# Editing a nanobody against dihydrofolate reductase

The target is dihydrofolate reductase: MRISIIAAMAEDRVIGIENRLPWSLPADMQWFRRHTLGKPVIMGRKTFESIGRPLPKRTNVVVTGDPSYRAEGCRVVHSIDAALEAAQPAEEVMVIGGATFYQQILPRADRLYLTRVHAVIEGDAWFPSIDSSEWRETEREERPADADNPHGMAFQVLERK

The starting binder is a nanobody, numbered sequentially along its chain: QVQLQESGGGLVQPGGSLRLSCAASGSTYSNNIMGWYRQTPGNQRELVATIDTFGDTVYADSLKGRFTISRENAENTVYLQMNSLKPEDTAIYYCKYIGLLLFDEIVEYWGQGTQVTVSS

All structures and changes in binding described here are computed predictions, and none has been confirmed by measurement.

## L101F

Problem: Is L101F, in the binder's CDR3 loop, predicted to strengthen or weaken the complex?

Solution: It strengthens the modelled complex. Leu101 only grazes the target's Met29 and Arg53, whereas Phe101 rests against Arg53. The neighbouring binder residue Leu102 also gains contact with the target's Leu21 and Ile51, so the benefit may come from a better-seated loop as much as from the ring. This variant becomes the working design.

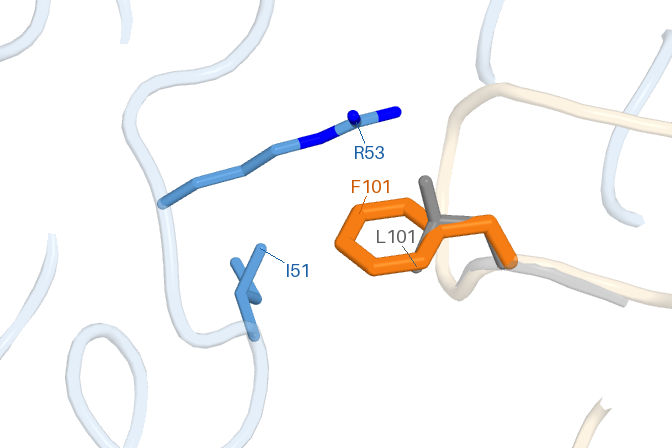
L101F near target Ile51 and Arg53, with the old side chain gray, the new one orange and target residues blue. Each close-up shows one of several predicted models, with close polar atoms joined by dashes; the text goes by what most predictions agree on, which may be fewer bonds.

## L102G

Problem: If L102G were made in CDR3, would predicted binding suffer?

Solution: No, predicted binding improves. Glycine gives up leucine's packing against the target's Leu21 and Ile51, merely brushing Met29 and Ile51. However, binder Phe103 trades the target's Leu55 for Thr47 and Ile96, and binder Asn31 gains a hydrogen bond to the target's Trp23 backbone, though binder Asp104 leaves target Pro56. Glycine's flexibility and small size may let the adjacent ring settle more fully. The edit is kept.

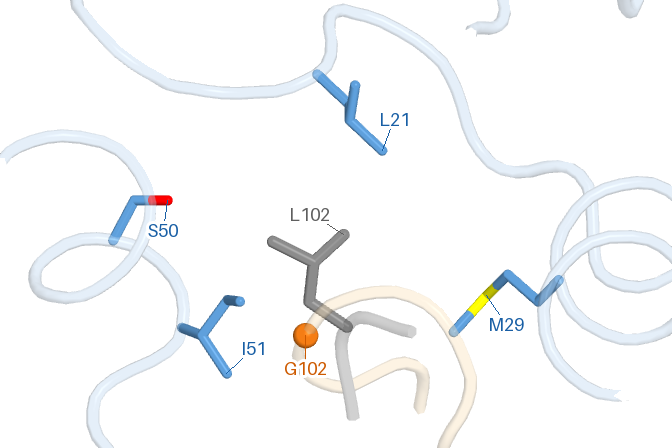
L102G with target Leu21, Met29, Ser50 and Ile51.

## I98Y

Problem: Would the CDR3 variant I98Y be expected to bind better or worse than the working design?

Solution: Much worse, by prediction. Ile98 lies against the target's Asp148. Tyrosine keeps that contact, adds a hydrogen bond to it and reaches target Pro26. These extra contacts do not explain the loss, although the ring may be too bulky here. Ile98 stays.

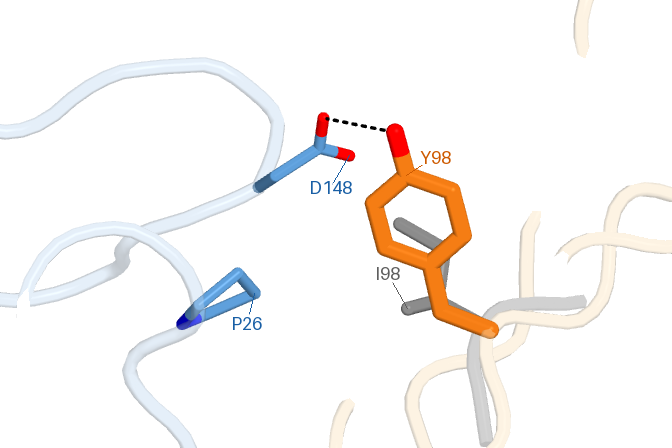
I98Y with target Pro26 and Asp148.

## L100F

Problem: Does L100F, also in CDR3, strengthen or weaken the modelled complex?

Solution: It weakens the modelled complex greatly. Leu100 nestles against the target's Ser24, Pro26 and Met29, but with phenylalanine the binder cannot be placed reliably. Both side chains are hydrophobic, so size or shape is the likely difficulty. The edit is dropped.

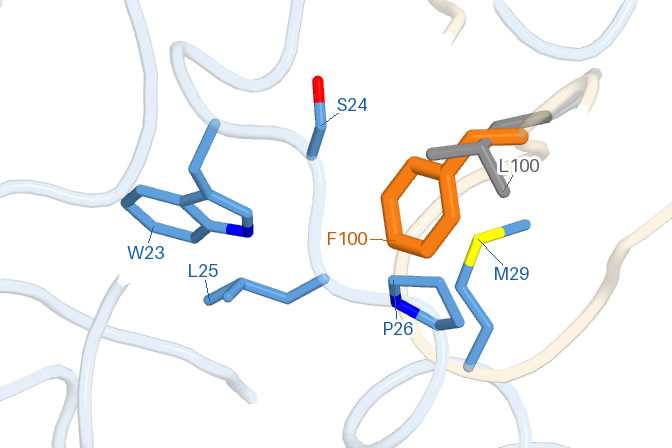
L100F laid onto the earlier design's pose, with target Trp23, Ser24, Leu25, Pro26 and Met29.

## F103M

Problem: With F103M in CDR3, would binding be expected to suffer?

Solution: Yes, predicted binding suffers badly. Phe103 sits among the target's Leu21, Phe32, Thr47, Ile51 and Ile96, a largely hydrophobic pocket. The binder now adopts another pose, in which methionine touches target Met29, Phe32 and Ile51 and its backbone hydrogen-bonds to Arg53. A slim, flexible chain probably fills the pocket less well than a ring. Phe103 is retained.

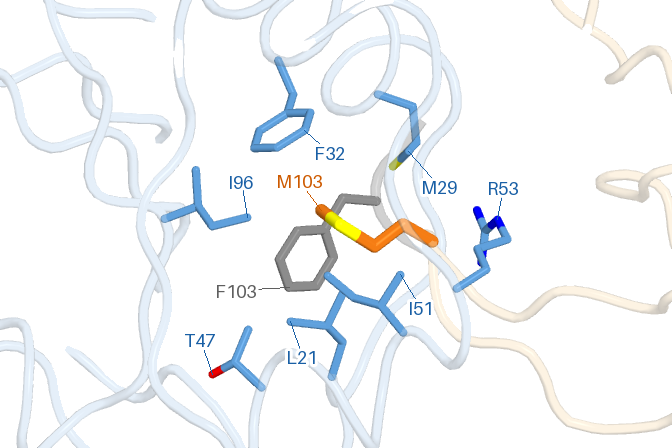
F103M with target Leu21, Met29, Phe32, Thr47, Ile51, Arg53 and Ile96.

## N32E

Problem: Is the CDR1 variant N32E predicted to bind better or worse than the working design?

Solution: Far worse, in the prediction. Both asparagine and glutamate only skim the target's Ser24. The losses lie elsewhere: binder Asn31 gives up its hydrogen bond to Ser24, and binder Ile106 leaves target Gln30. Asn32 may therefore help position the loops, and it stays.

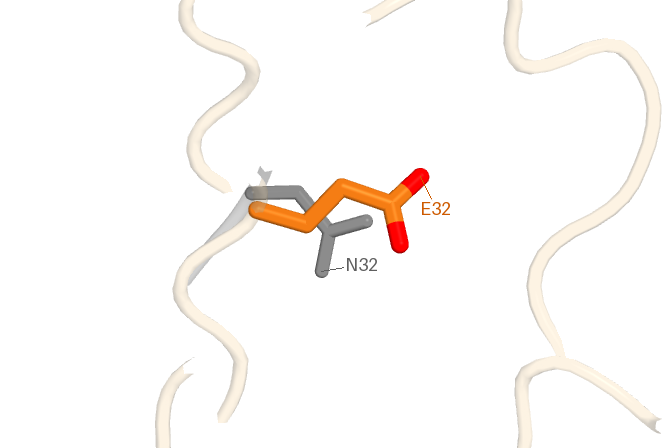
N32E, with no target residue close enough to be drawn.

## I33F + I98R + F101D

Problem: Is I33F + I98R + F101D, spanning CDR1 and CDR3, expected to strengthen or weaken the complex?

Solution: The predicted complex is much weaker. The binder changes pose. Its residue 33 moves from the target's Ser24 and Pro26 to Arg53, while its residue 98 leaves Asp148 to hydrogen-bond with the backbone of target Ser50 and Ile51. Binder residue 101 travels from Arg53 to Ser24 and Pro26, forming a backbone hydrogen bond with target Leu25. No single edit can be blamed, and none is kept.

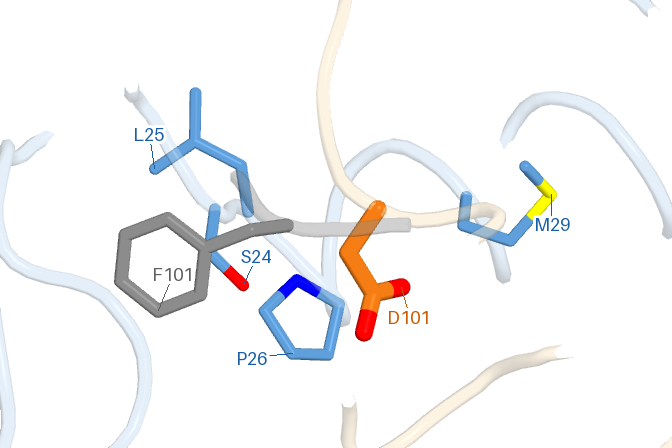
F101D with target Ser24, Leu25, Pro26 and Met29, the old binder laid onto the new pose.

## K96N

Problem: If K96N were made at the base of CDR3, would modelled binding suffer?

Solution: Yes, modelled binding falls sharply. Lys96 forms a salt bridge with the target's Asp148. Asparagine is shorter and uncharged, and the variant finds no dependable pose, suggesting that this charge pair helps anchor the binder. Lys96 remains.

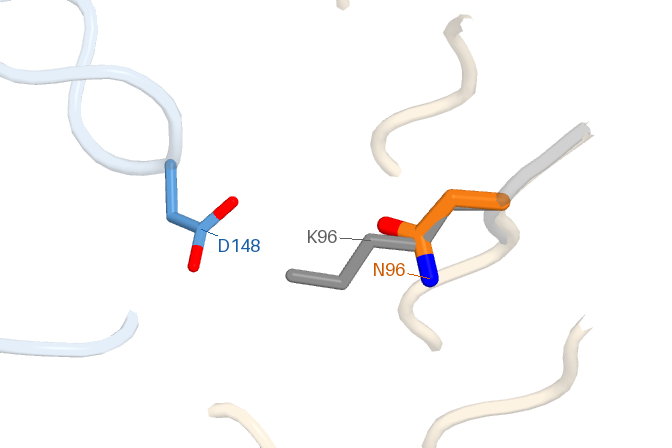
K96N laid onto the earlier design's pose, with target Asp148.

## F103K

Problem: Should the CDR3 variant F103K bind better or worse than the working design, according to prediction?

Solution: It is predicted to bind much worse. In an altered pose, lysine retains only Phe32 and Ile51 from the target pocket, and its backbone hydrogen-bonds to target Arg53. Like methionine, it lacks the ring's broad surface, and its charge probably suits these nonpolar surroundings poorly. The edit is discarded.

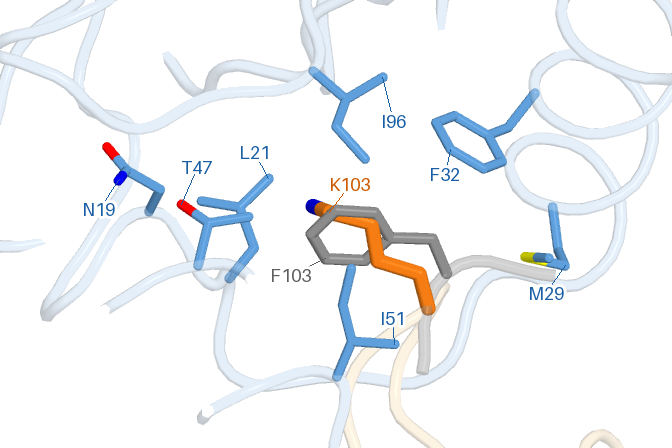
F103K with target Asn19, Leu21, Met29, Phe32, Thr47, Ile51 and Ile96.

## K96N + F103L + D104M

Problem: Does the CDR3 combination K96N + F103L + D104M strengthen or weaken the predicted complex?

Solution: It weakens the predicted complex severely. The pose changes, and Asn96 has no steady partner to replace target Asp148. Leu103 makes the same contacts that methionine did there. Asp104 had lain against the target's Phe32 and Arg33, with salt bridges to Arg33 and Arg58, whereas Met104 touches target Arg20 and Ser50. K96N is damaging alone, so the cost of the other edits is unclear. All are dropped.

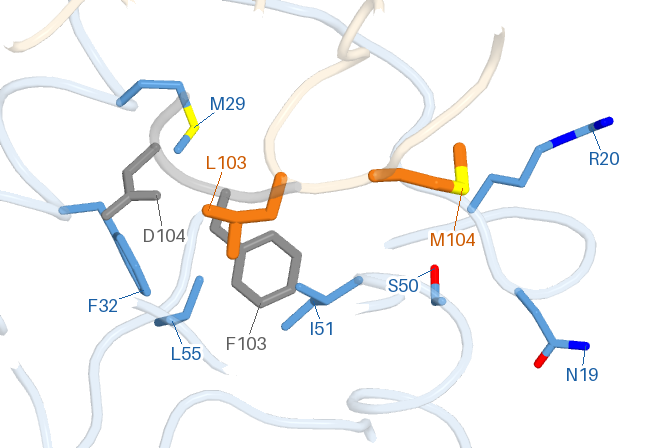
F103L and D104M with target Asn19, Arg20, Met29, Phe32, Ser50, Ile51 and Leu55.

## I98W

Problem: Would predicted binding suffer if I98W were made in CDR3?

Solution: Yes, the predicted loss is large. Tryptophan leaves the target's Asp148 and hydrogen-bonds to the backbone of target Ile51 as the pose shifts. Binder Asn31, Asp56 and Leu100 lose contacts with target Trp23, Pro150 and Pro26, respectively. Together with tyrosine, this suggests that position 98 has little room for a large side chain. Ile98 stays.

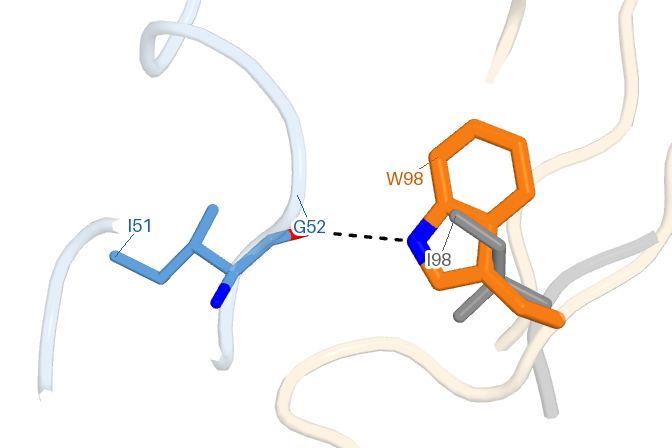
I98W with target Ile51 and Gly52, the old binder laid onto the new pose.

## N32Y

Problem: Would the CDR1 variant N32Y be expected to bind better or worse than the working design?

Solution: Worse in the prediction, though less drastically than N32E. Tyrosine, like asparagine, hardly reaches the target's Ser24. Binder Glu108 now lies near target Asp148, and these negative charges may repel. The effect again looks indirect, and the edit is not kept.

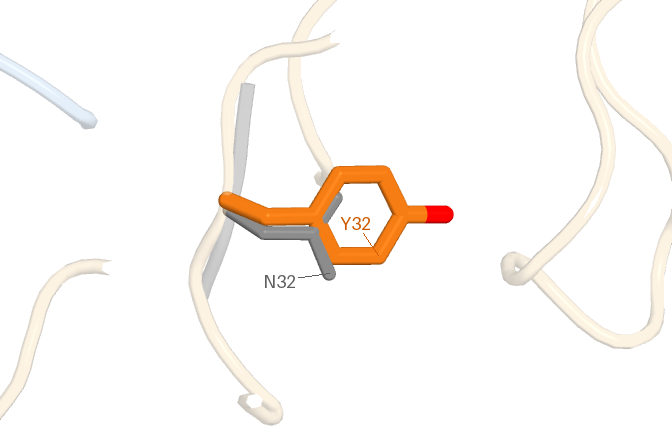
N32Y, with no target residue near enough to appear.

## L100Y

Problem: Is L100Y, in CDR3, predicted to strengthen or weaken the complex?

Solution: It weakens the modelled complex greatly. Leucine's fit against the target's Ser24, Pro26 and Met29 gives way to an uncertain binder placement. Tyrosine and phenylalanine fare alike, pointing to their shared ring as the probable obstacle. Leu100 is retained.

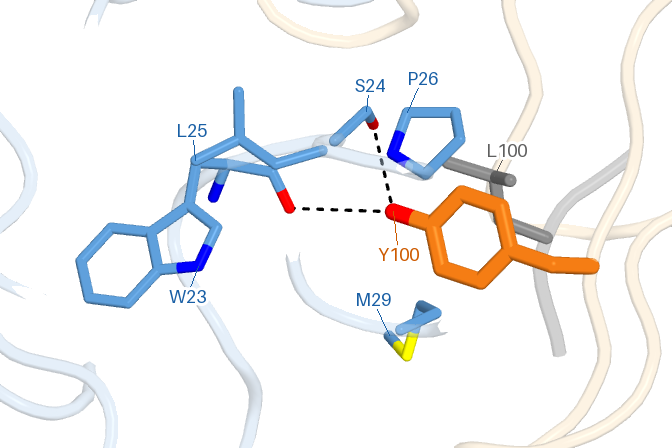
L100Y with target Trp23, Ser24, Leu25, Pro26 and Met29.

## D52E

Problem: If D52E were made in CDR2, would binding be expected to suffer?

Solution: No, it is expected to improve. Aspartate touches the target's Ser24, while glutamate spans both Ser24 and Pro150. Binder Thr50 also settles against target Ala147. The charge is unchanged, so the added packing is the likelier explanation. D52E joins the working design.

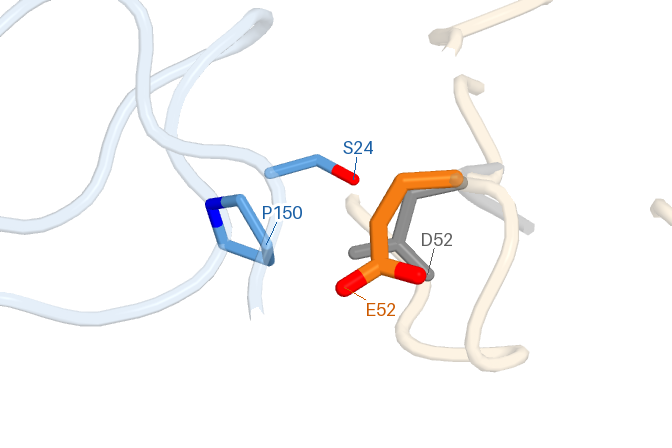
D52E with target Ser24 and Pro150.

## I33A + F101Y + D104Y

Problem: Is the variant I33A + F101Y + D104Y, edited in CDR1 and CDR3, predicted to bind better or worse than the working design?

Solution: Far worse, by prediction. No trustworthy pose emerges. Alanine trims a side chain that touched the target's Ser24, Pro26 and Asp148, while Tyr101 adds a hydroxyl to the ring beside target Arg53. Tyr104 removes the charge that paired with target Arg33 and Arg58. Their effects cannot be separated, and the working design stands.

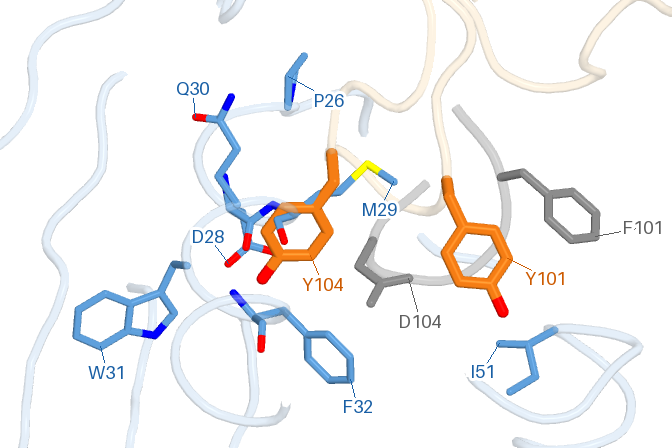
D104Y and F101Y laid onto the earlier design's pose, with target Pro26, Asp28, Met29, Gln30, Trp31, Phe32 and Ile51.

## F101R

Problem: Does F101R, in CDR3, strengthen or weaken the modelled complex?

Solution: Neither, as predicted binding is about the same. Arginine gives up the ring's contact with the target's Arg53 and only brushes Met29. Binder Glu52 gains a hydrogen bond to target Ser24, while binder Asn31 loses its bonds to Trp23 and Ser24, and binder Ile33 leaves Ser24. The ring appears dispensable in this setting, but with no gain the working design keeps Phe101.

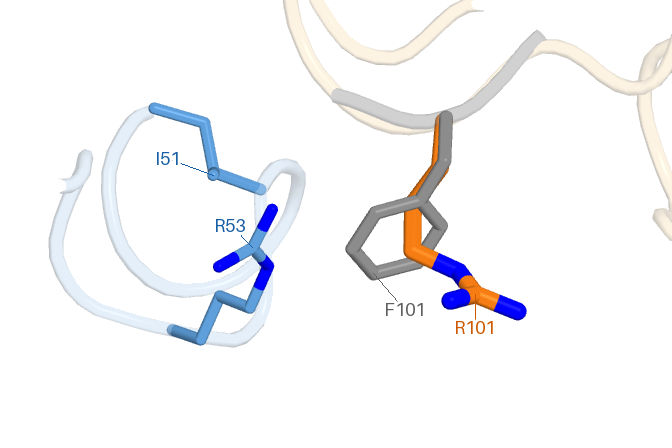
F101R with target Ile51 and Arg53.

## E52T + D56K + F101R

Problem: If E52T + D56K + F101R were made across CDR2 and CDR3, would predicted binding suffer?

Solution: No, predicted binding improves. Thr52 preserves glutamate's contacts with the target's Ser24 and Pro150. Lys56 still lies against target Pro150 and His151, without aspartate's hydrogen bond to His151. Arg101 puts a like charge near target Arg53 in place of the ring, and binder Asp104 loses its salt bridge to target Arg33.

These contacts do not explain the gain. Shedding two negative charges near the target's acidic Asp146 and Asp148 might help, but neither CDR2 edit is tested alone. All three edits are carried forward.

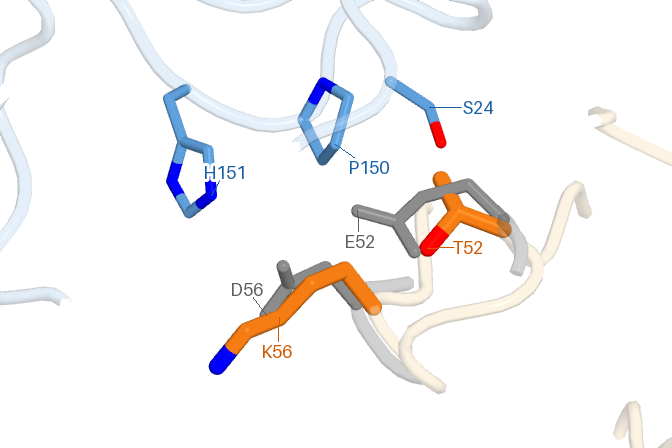
D56K and E52T with target Ser24, Pro150 and His151.

## I33F

Problem: Would the CDR1 variant I33F be expected to bind better or worse than the working design?

Solution: Much worse, in the prediction. Phenylalanine keeps isoleucine's contacts with the target's Pro26 and Asp148 but loses Ser24. Binder Thr52, Val58 and Ile98 also part from target Pro150, Ala147 and Asp148, respectively. The larger ring may prop this side of the interface open. Ile33 stays.

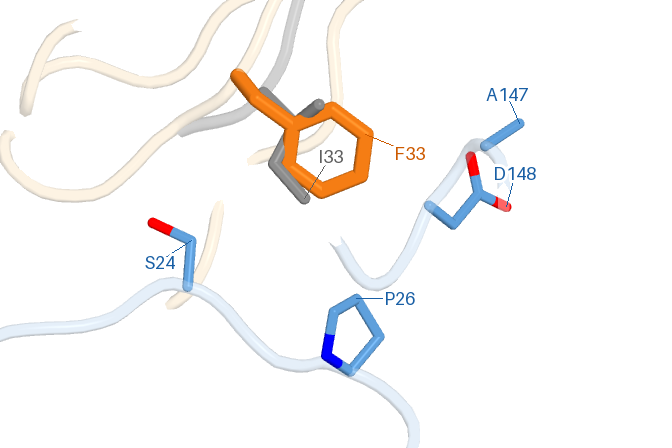
I33F with target Ser24, Pro26, Ala147 and Asp148.

## The final design

The best design overall comes from E52T + D56K + F101R and differs from the start by D52T + D56K + L101R + L102G. It has a confidently modelled interface and is predicted to bind far better than the starting nanobody.

Its sequence is: QVQLQESGGGLVQPGGSLRLSCAASGSTYSNNIMGWYRQTPGNQRELVATITTFGKTVYADSLKGRFTISRENAENTVYLQMNSLKPEDTAIYYCKYIGLRGFDEIVEYWGQGTQVTVSS

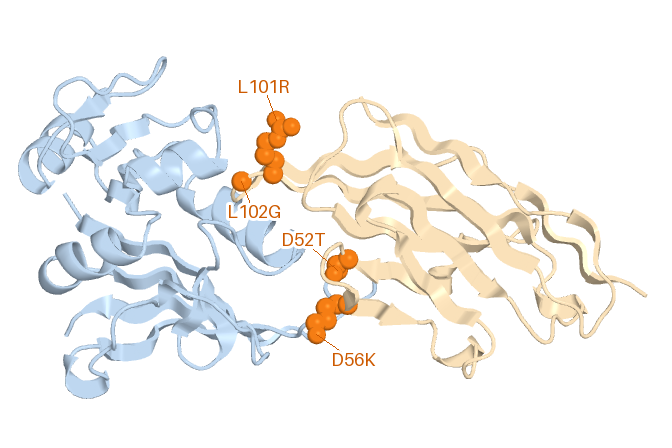
The whole final complex, with the target pale blue, the binder pale orange and the side chains that differ from the start as orange spheres.

## What this target wants from a binder

The predictions favor an aromatic ring at binder position 103, filling the pocket formed by target Leu21, Phe32, Thr47, Ile51 and Ile96, with a small, flexible glycine beside it at 102. They also favor medium-sized aliphatic side chains at binder Ile33, Ile98 and Leu100, against the surface made by target Ser24, Pro26, Met29 and Asp148.

Among charge pairs, binder Lys96 with target Asp148 has the clearest support. Binder Asp104 and Glu105 meet target Arg58 and Arg53 in the final model, though neither is tested alone. In CDR2, packing against both target Ser24 and Pro150 is favored at position 52, where glutamate and threonine each achieve it. Lys56 is supported only in combination, and binder position 101 accepts phenylalanine or arginine.

The predictions argue against aromatic rings at binder positions 33, 98 and 100, against exchanging Phe103 for a flexible chain, and against removing the charge of Lys96. They also favor leaving binder Asn32 in place, despite its slight contact with the target.